# Shaping a minibinder against ImmR

The target is ImmR, a helix-turn-helix transcriptional regulator from Roseburia.

Target sequence: MIRLKELREAKHMSQQAVADVFHVTQQTIFKYEHALAEPDLDVILHMADFFDTSVDYLIGYTDVPFRYEVYPKDSITQSEQRVLEYYRRLSPKVQTLVQALADENQ

The starting design is a helical minibinder of 86 residues.

Starting sequence: PSPAERRRAFRKFKRVLFKLIAGQDINSPEEERLARRSRRIVAESENLEELKAAVDRLFGEYPEDSAPDLVLALMILVAQQEKRMQ

Predicted complex (target, then binder):
């Protein structure tokens, strides 16, 4: 199951609006959100880019919503590494709060 | 962004930080003092640069790996705001 509904609602987008971005139907977005279908890899990559998140977060392999792994570790700035370290140290409740507030601040 | 857009974005960001602070569980006098100090820092900062400097000083008061969640969350959100405003 992918975190599509969470990311869509954080951007205040309808299922139809997301469907238009990814050139699919609203019904297909409904299926993705309810685990009735899985997007192929190209769609997953496009979603991660559009929602400014990592593939790992989108597919549930991590609880870190920030994009940090597209390149070798030495290609991200020291500042970005520290933010990821701080985020991982937060309690789950505060991680959830930070995610919600970051989305609101867009 | 224009100077006017930066001021508007900063005012919105301060509201986000007040919500962060309000969302903390306070279970000790030390946590209460930290929340009060954090609110003061946010309220008294006039721009993102002043806010960042104050949050950095607050973070620097904690030995390595000992900063409370509120301080780490402030560091995260300020860093993200800096990136947005570049």
């Amino acid at each position: 199951m992918i975190r599509l509904k969470e990311l869509r609602e954080a951007k205040h987008m309808s299922q139809q609006a997301v469907a238009d971005v990814f050139h699919v139907t609203q019904q297909t977005i409904f299926k993705y959100e309810h685990a009735l279908a899985e997007p192929d890899l190209d769609v997953i990559l496009h979603m991660a880019d559009f929602f400014d998140t990592s593939v790992d977060y989108l597919i549930g392999y991590t609880d870190v919503p920030f994009r940090y792994e597209v390149y070798p570790k030495d290609s991200i700035t020291q500042s970005e590494q520290r933010v990821l370290e701080y985020y991982r140290r937060l309690s789950p409740k505060v991680q959830t709060l930070v995610q919600a507030l970051a989305d609101e601040n867009q | 962004p224009s100077p006017a857009e930066r001021r508007r974005a900063f005012r919105k960001f301060k509201r986000v930080l007040f919500k962060l602070i309000a969302g903390q569980d306070i279970n000790s006098p030390e946590e209460e003092r930290l929340a009060r100090r954090s609110r003061r820092i946010v309220a008294e900062s006039e721009n993102l640069e002043e806010l960042k400097a104050a949050v950095d000083r607050l973070f620097g008061e904690y030995p390595e790996d000992s900063a409370p969640d509120l301080v780490l969350a402030l560091m995260i959100l300020v860093a993200q705001q800096e990136k947005r405003m570049q």

Its first helix lies along the target's C-terminal helix, around Leu97 and Leu101. Its fourth helix crosses target Tyr86, Tyr87 and Leu90, with salt bridges around the edges. All structures and outcomes here come from computation, not experiment.

Each design modifies the running best. Residues belong to the binder unless marked as the target's.

## The rim and the start of helix 4

Problem: Lys19 in helix 1 touches target Leu101 and salt-bridges target Glu104, while Phe59 in helix 3 rests on target Tyr86. What do p.Lys19Phe and p.Phe59Met do?

Solution: Predicted binding is reduced. Met59 still meets the tyrosine, but Phe19 keeps only the leucine contact. The lost charge pair is a plausible cause.

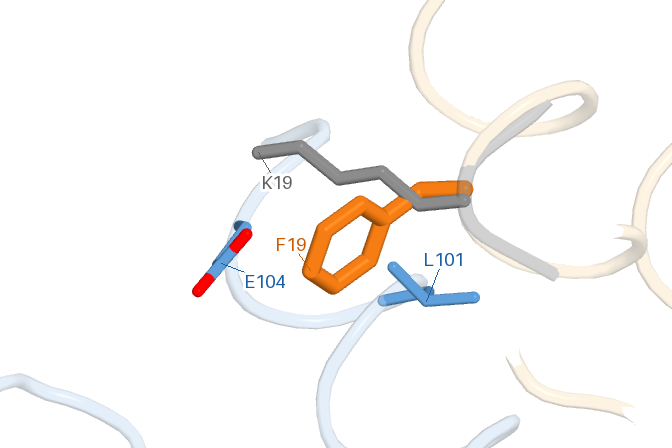
p.Lys19Phe near target Leu101 and Glu104, with the old side chain gray, the new orange and target residues blue. Throughout, dashed lines are the polar contacts of just the one model drawn; only those that persist from model to model count as bonds in the text.

Problem: In helix 4, Asp69 hydrogen-bonds to target Ser91, and Gln80 touches target Phe66. How do p.Asp69Leu and p.Gln80Ile fare?

Solution: Predicted affinity decreases sharply, and no reliable pose emerges. Leucine's side chain cannot hydrogen-bond to the serine, which may explain it.

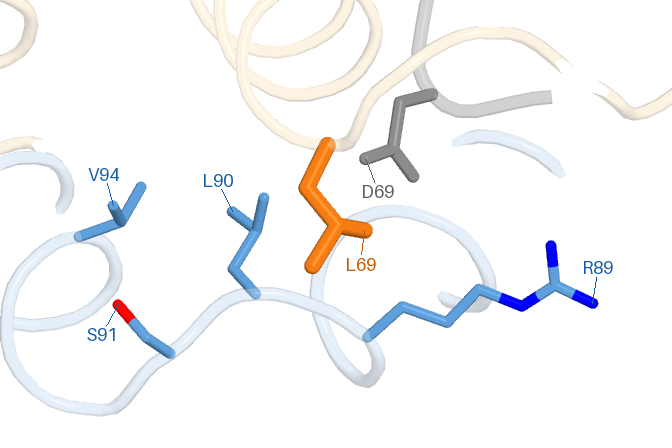
p.Asp69Leu beside target Leu90, Ser91 and Val94.

Problem: Phe13 grazes target Asn105, loop residue Glu64 has no steady partner, and Asp69 holds target Ser91. What follows from p.Phe13Leu, p.Glu64Asp and p.Asp69Glu?

Solution: Predicted binding is improved, and all three are carried forward. Glu69 preserves the hydrogen bonds, Leu13 and Asp64 stay peripheral, and Val16 gains contact with target Glu104. No single substitution can take the credit.

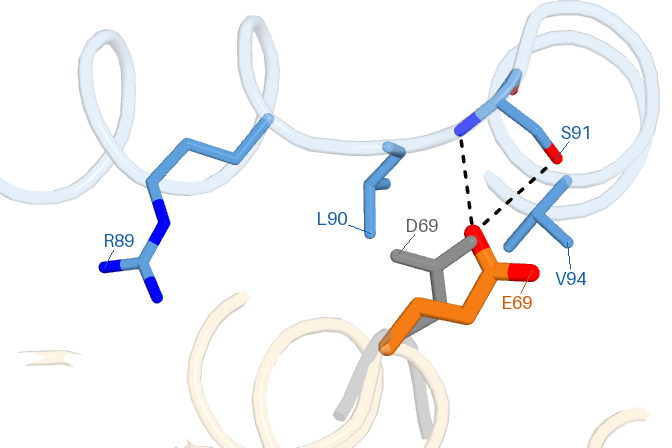
p.Asp69Glu beside target Ser91 and Val94.

## The target's C-terminus

Problem: Lys12 hydrogen-bonds to the backbone of target Glu104 and Gln106, and Arg84 to that of target Ala102 and Asn105. What about p.Lys12Gln with p.Arg84His?

Solution: The design scores far below the running best, with no dependable placement. Shorter side chains may fail to reach those backbone groups.

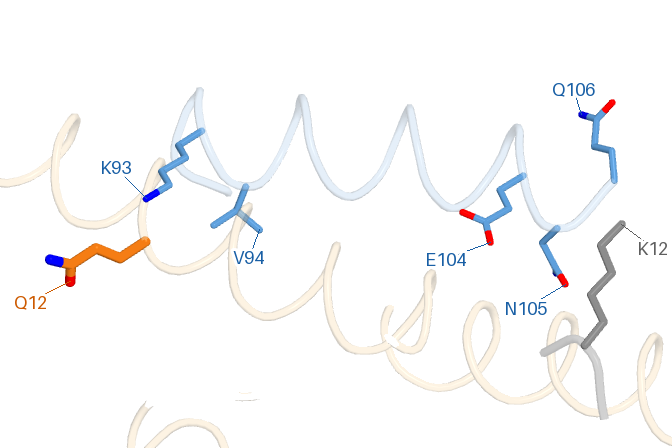
p.Lys12Gln, overlaid on the earlier pose, near target Glu104, Asn105 and Gln106.

Problem: Next to Arg84, Lys83 salt-bridges target Glu80. What if p.Lys12Ser and p.Arg84His alter the backbone-binding pair, alongside p.Lys83Phe?

Solution: This is computed to be strongly unfavorable, and the pose is unresolved. Like the previous design, it loses Lys12 and gains His84, so either could be responsible.

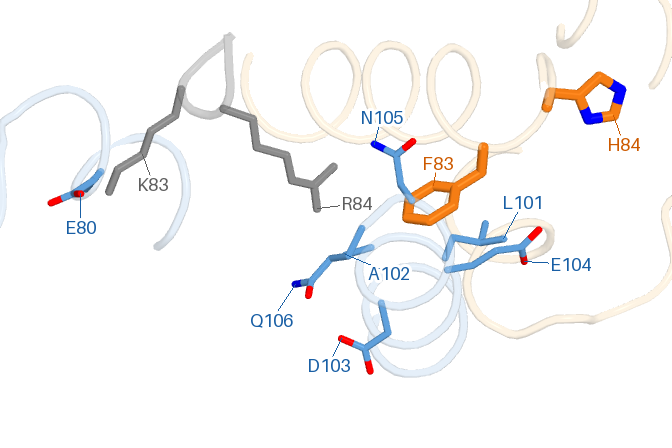
p.Lys83Phe and p.Arg84His, overlaid on the earlier pose, with target Glu80, Ala102 and Asn105.

## Around target Tyr86 and Arg89

Problem: Loop residue Asp65 contacts target Arg89, and Leu72 in helix 4 nestles against target Tyr86, Arg89 and Leu90. How do p.Asp65Leu and p.Leu72Phe compare?

Solution: They underperform badly in silico, leaving the docking uncertain. A rigid ring may crowd the leucine's niche, and removing an acid beside the arginine could add to the cost.

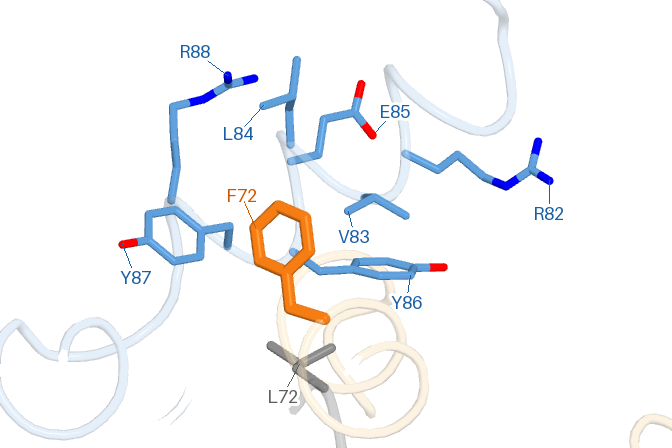
p.Leu72Phe, overlaid on the earlier pose, near target Tyr86 and Tyr87.

Problem: Phe59 meets target Tyr86, Glu69 holds target Ser91, and Arg84 binds the target's C-terminal backbone. What comes of p.Phe59Tyr, p.Glu69Asp and p.Arg84Gln?

Solution: Predicted binding is essentially unchanged, so the running best stays. Tyr59 and Asp69 keep those partners. Gln84 gives up the backbone bonds while Gln80 gains a hydrogen bond to target Asn105, suggesting that Arg84 is replaceable.

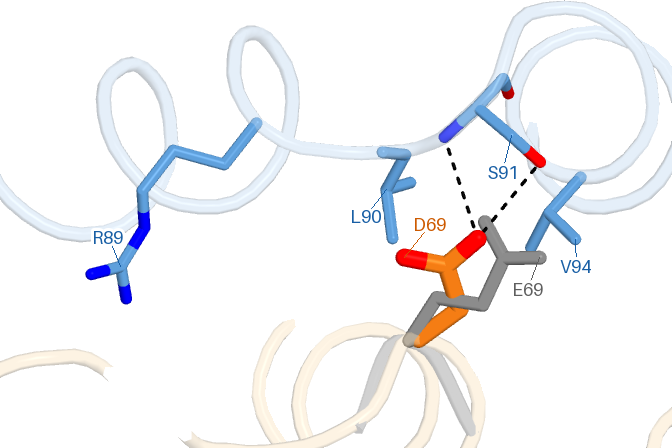
p.Glu69Asp, with the old binder overlaid on the new pose, beside target Leu90, Ser91 and Val94.

Problem: Phe59 lies on target Tyr86, loop residue Ala67 brushes target Arg89, and Lys83 pairs with target Glu80. What do p.Phe59His, p.Ala67Val and p.Lys83Met bring?

Solution: Predicted affinity increases, making this the running best. Met83 lies against target Ser79 and Glu80, so packing may make up for the salt bridge. His59 and Val67 make only glancing contact, and Asp64 takes over Asp65's backbone hydrogen bond to target Arg89.

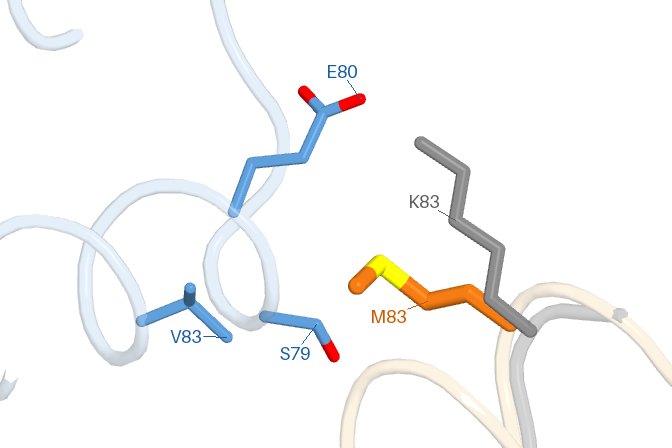
p.Lys83Met against target Ser79, Glu80 and Val83.

## The hydrophobic center and helix 1

Problem: Gly23 in helix 1 skims target Leu97, while Ile76 in helix 4 sits against target Tyr86, Tyr87 and Leu90. What happens with p.Gly23Met and p.Ile76Glu?

Solution: Predicted binding is greatly reduced. Met23 reaches Leu97 on the target and Glu76 hydrogen-bonds to target Tyr68 and Tyr87, but Leu72 loses target Tyr86 and Leu90. Burying a charge in this greasy patch probably costs more than the new bonds repay.

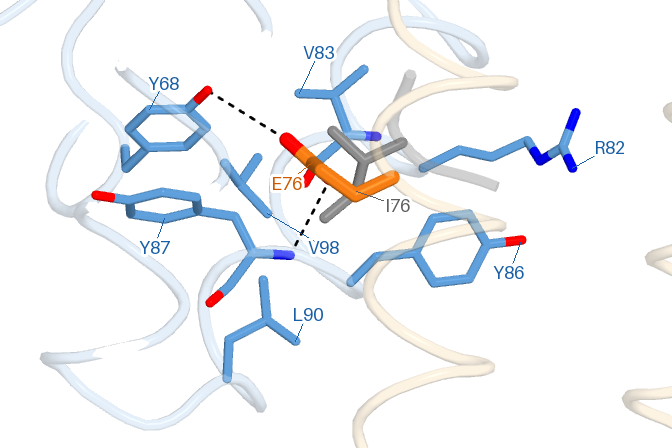
p.Ile76Glu among target Tyr68, Tyr86, Tyr87 and Leu90.

Problem: Leu13 lightly touches target Asn105, as loop residue Gln24 does target Val94 and Leu97. Where do p.Leu13Phe and p.Gln24Arg lead?

Solution: The pair scores well below the running best. Both new residues remain marginal, while Lys12 and Val16 lose contacts with target Glu104. Helix 1 may shift, but the contacts do not explain so large a drop.

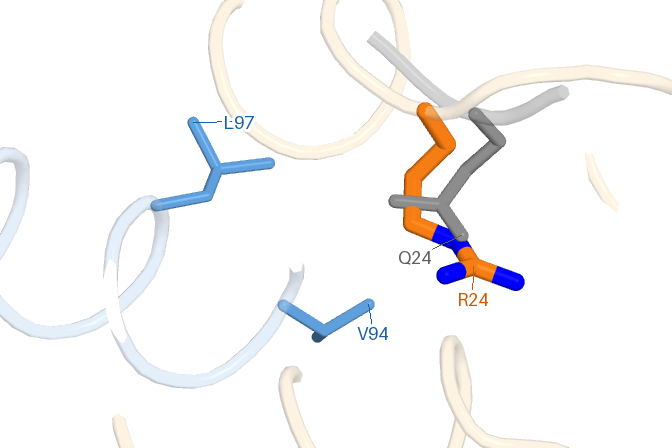
p.Gln24Arg near target Val94 and Leu97.

Problem: Leu13 borders target Asn105, Leu20 covers target Leu97 and Leu101, and Met75 leans on target Tyr86. What is the effect of p.Leu13His, p.Leu20Ile and p.Met75Ile?

Solution: Predicted affinity decreases steeply, without a trustworthy pose. Isoleucine branches close to the backbone and may fit these helical sites poorly, though His13 could also contribute.

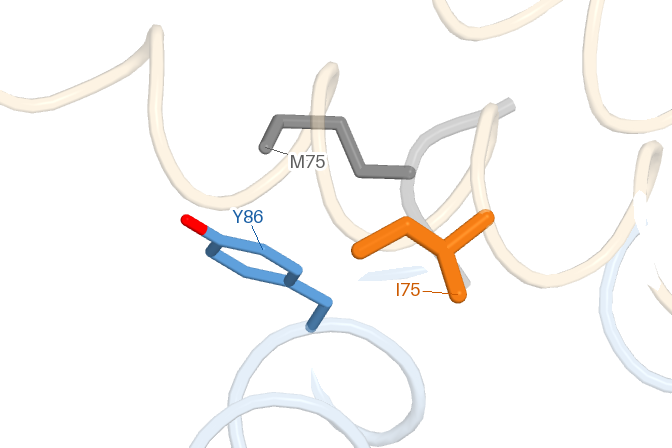
p.Met75Ile, overlaid on the earlier pose, beside target Tyr86.

## Along helix 4

Problem: Ala79 and Gln80 hardly reach target Val83, and Gln80 also skims target Ala102. How do p.Ala79Ile and p.Gln80Leu perform?

Solution: They outperform the running best in silico and are kept. Ile79 contacts target Ser79, Arg82, Val83 and Tyr86, and Leu80 settles on target Val83. The larger nonpolar surface likely fills underused space.

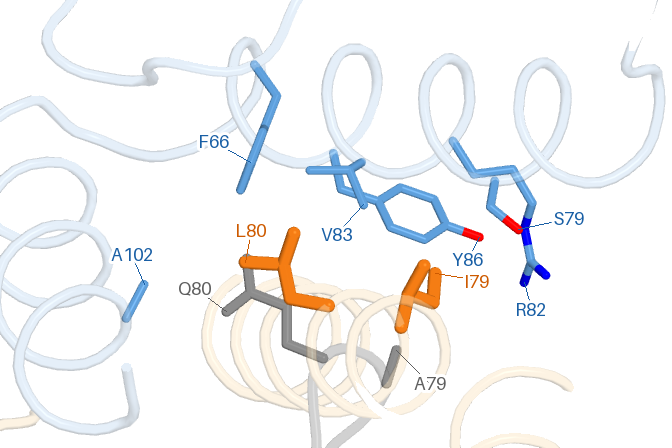
p.Ala79Ile and p.Gln80Leu around target Arg82, Val83 and Tyr86.

Problem: Glu69 binds target Ser91, while Leu72 and Met75 flank target Tyr86. What changes with p.Glu69Asp, p.Leu72Ile and p.Met75Arg?

Solution: The combination is computed to be unfavorable. Asp69 and Ile72 retain their partners. Arg75 hydrogen-bonds to the tyrosine but sits near target Arg82, so charge repulsion is a likely factor.

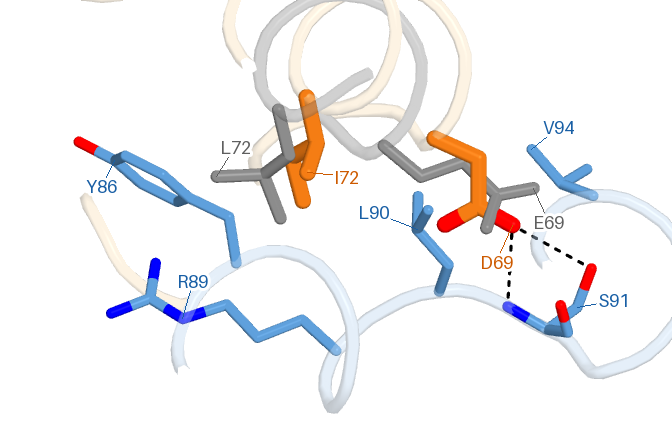
p.Glu69Asp and p.Leu72Ile with target Tyr86, Leu90 and Ser91.

Problem: Leu20 rests on target Leu97 and Leu101, and Ile76 on target Tyr86, Tyr87 and Leu90. What do p.Leu20Phe and p.Ile76Leu yield?

Solution: Predicted binding is much reduced. Phe20 adds target Val94, and Leu76 trades target Leu90 for Val83 and Val98. Val16 and Lys19 lose packing against target Glu104, suggesting that the altered shapes disturb the fit.

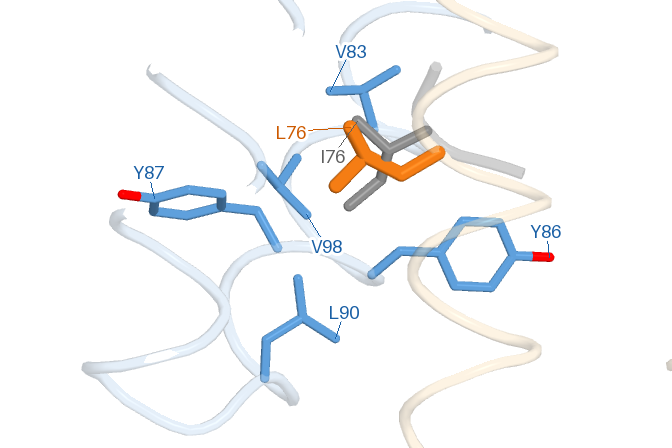
p.Ile76Leu among target Val83, Tyr87, Leu90 and Val98.

Problem: Asp56 in helix 3 has no stable target contact, Ile76 occupies the tyrosine patch, and Leu80 touches target Val83. What about p.Asp56Ser, p.Ile76Arg and p.Leu80Val?

Solution: The design scores far lower and finds no convincing pose. As with glutamate, a charge at position 76 probably suits the nonpolar surroundings poorly.

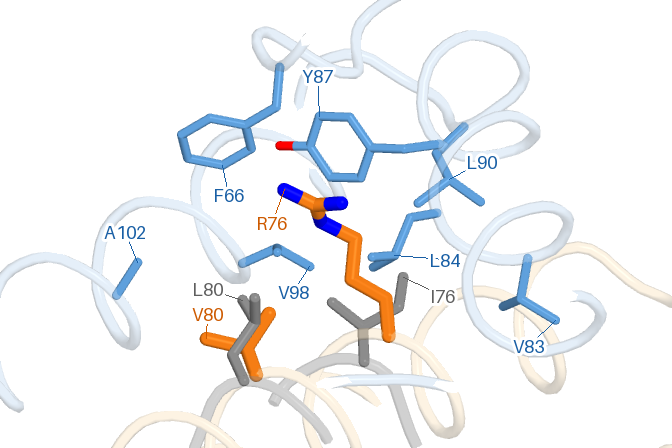
p.Ile76Arg and p.Leu80Val near target Val83, Tyr87 and Leu90.

Problem: Loop residue Asp25 salt-bridges target Lys93, while Ile76 and Ile79 share target Tyr86. How do p.Asp25Lys, p.Ile76Leu and p.Ile79Val fare?

Solution: Predicted affinity decreases markedly. Lys25 loses the salt bridge, Leu76 again misses target Leu90, and Val79 no longer reaches target Arg82 or Tyr86. Each loss could contribute.

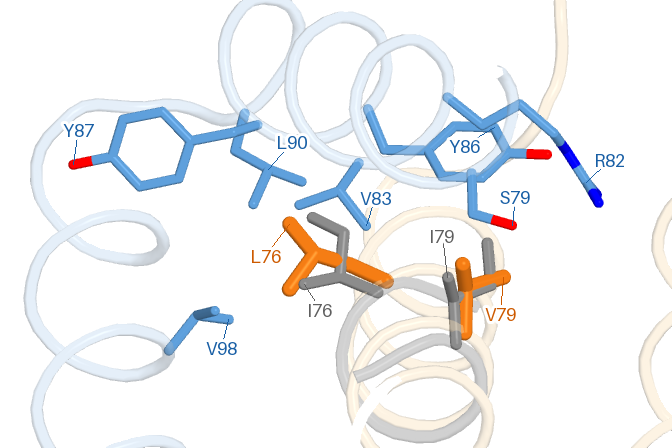
p.Ile76Leu and p.Ile79Val with target Arg82, Tyr86 and Leu90.

Problem: Leu13 skirts target Asn105, Leu80 meets target Val83, and Met83 lines target Ser79 and Glu80. What results from p.Leu13Lys, p.Leu80Gln and p.Met83Lys?

Solution: They underperform heavily in silico, with no settled pose. Gln80 and Lys83 both appear in earlier designs that dock, so Lys13 is a suspect, along with the lost nonpolar packing.

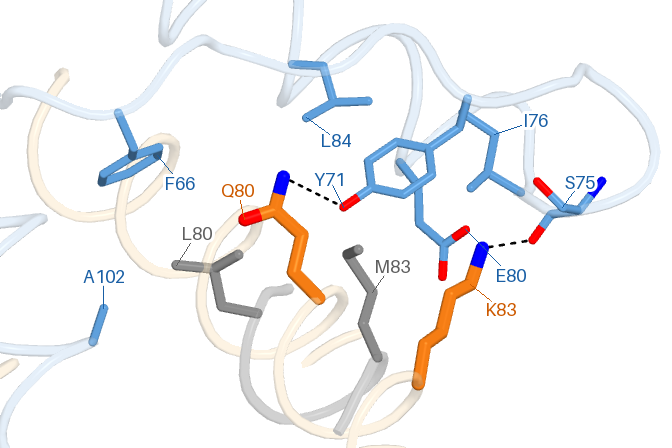
p.Met83Lys and p.Leu80Gln near target Phe66, Glu80 and Ala102.

Problem: Gln24 brushes target Val94 and Leu97, Leu72 contacts target Tyr86, Arg89 and Leu90, and Arg84 binds the backbone of target Ala102. What do p.Gln24Val, p.Leu72Gln and p.Arg84Leu do?

Solution: This is computed to be highly unfavorable. Val24 stays marginal, Leu84 loses the hydrogen bond, Gln72 drops target Arg89, and Ile76 slips off target Leu90. A polar amide may sit badly in this nonpolar niche.

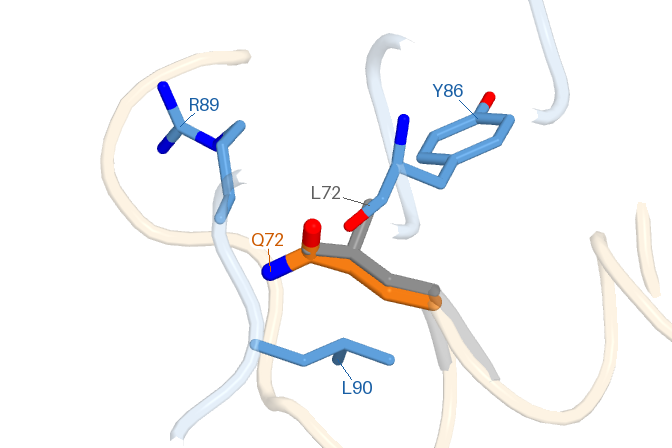
p.Leu72Gln beside target Tyr86, Arg89 and Leu90.

## What the target wants

The best design carries p.Phe13Leu, p.Phe59His, p.Glu64Asp, p.Ala67Val, p.Asp69Glu, p.Ala79Ile, p.Gln80Leu and p.Lys83Met. It scores far above the start, with a confidently predicted interface.

Final sequence: PSPAERRRAFRKLKRVLFKLIAGQDINSPEEERLARRSRRIVAESENLEELKAAVDRLHGEYPDDSVPELVLALMILVILQEMRMQ

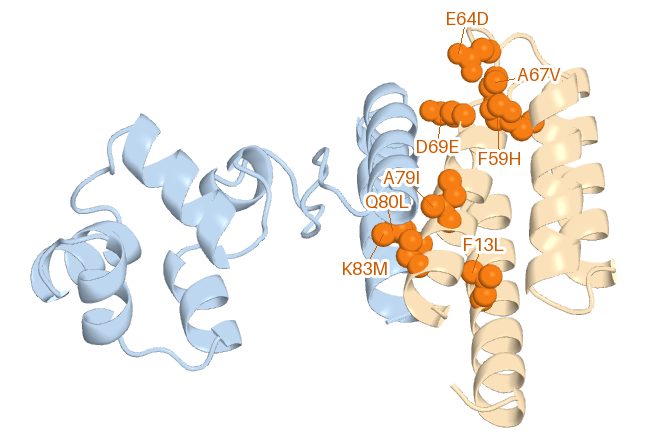
The final complex, with the target pale blue, the binder pale orange and side chains that differ from the start as orange spheres.

The predictions favor a closely fitted nonpolar stripe on helix 4: Leu72 and Ile76 against target Tyr86 and Leu90, supported by Met75 and extended by Ile79, Leu80 and Met83 toward target Val83 and Ser79. On helix 1, Val16 and Leu20 cover target Leu101.

Around that core, they favor an acid at position 69 for target Ser91, Asp25 opposite target Lys93, and Lys12 and Lys19 near target Glu104. Position 59 accepts several aromatic rings beside target Tyr86, and position 84 can tolerate glutamine.

Because substitutions come in groups, the warnings are inferences: avoid charge or even leucine at 76, bulky or polar residues at 72, a positive charge at 75, and the loss of the polar anchors at 12, 19, 25 and 69.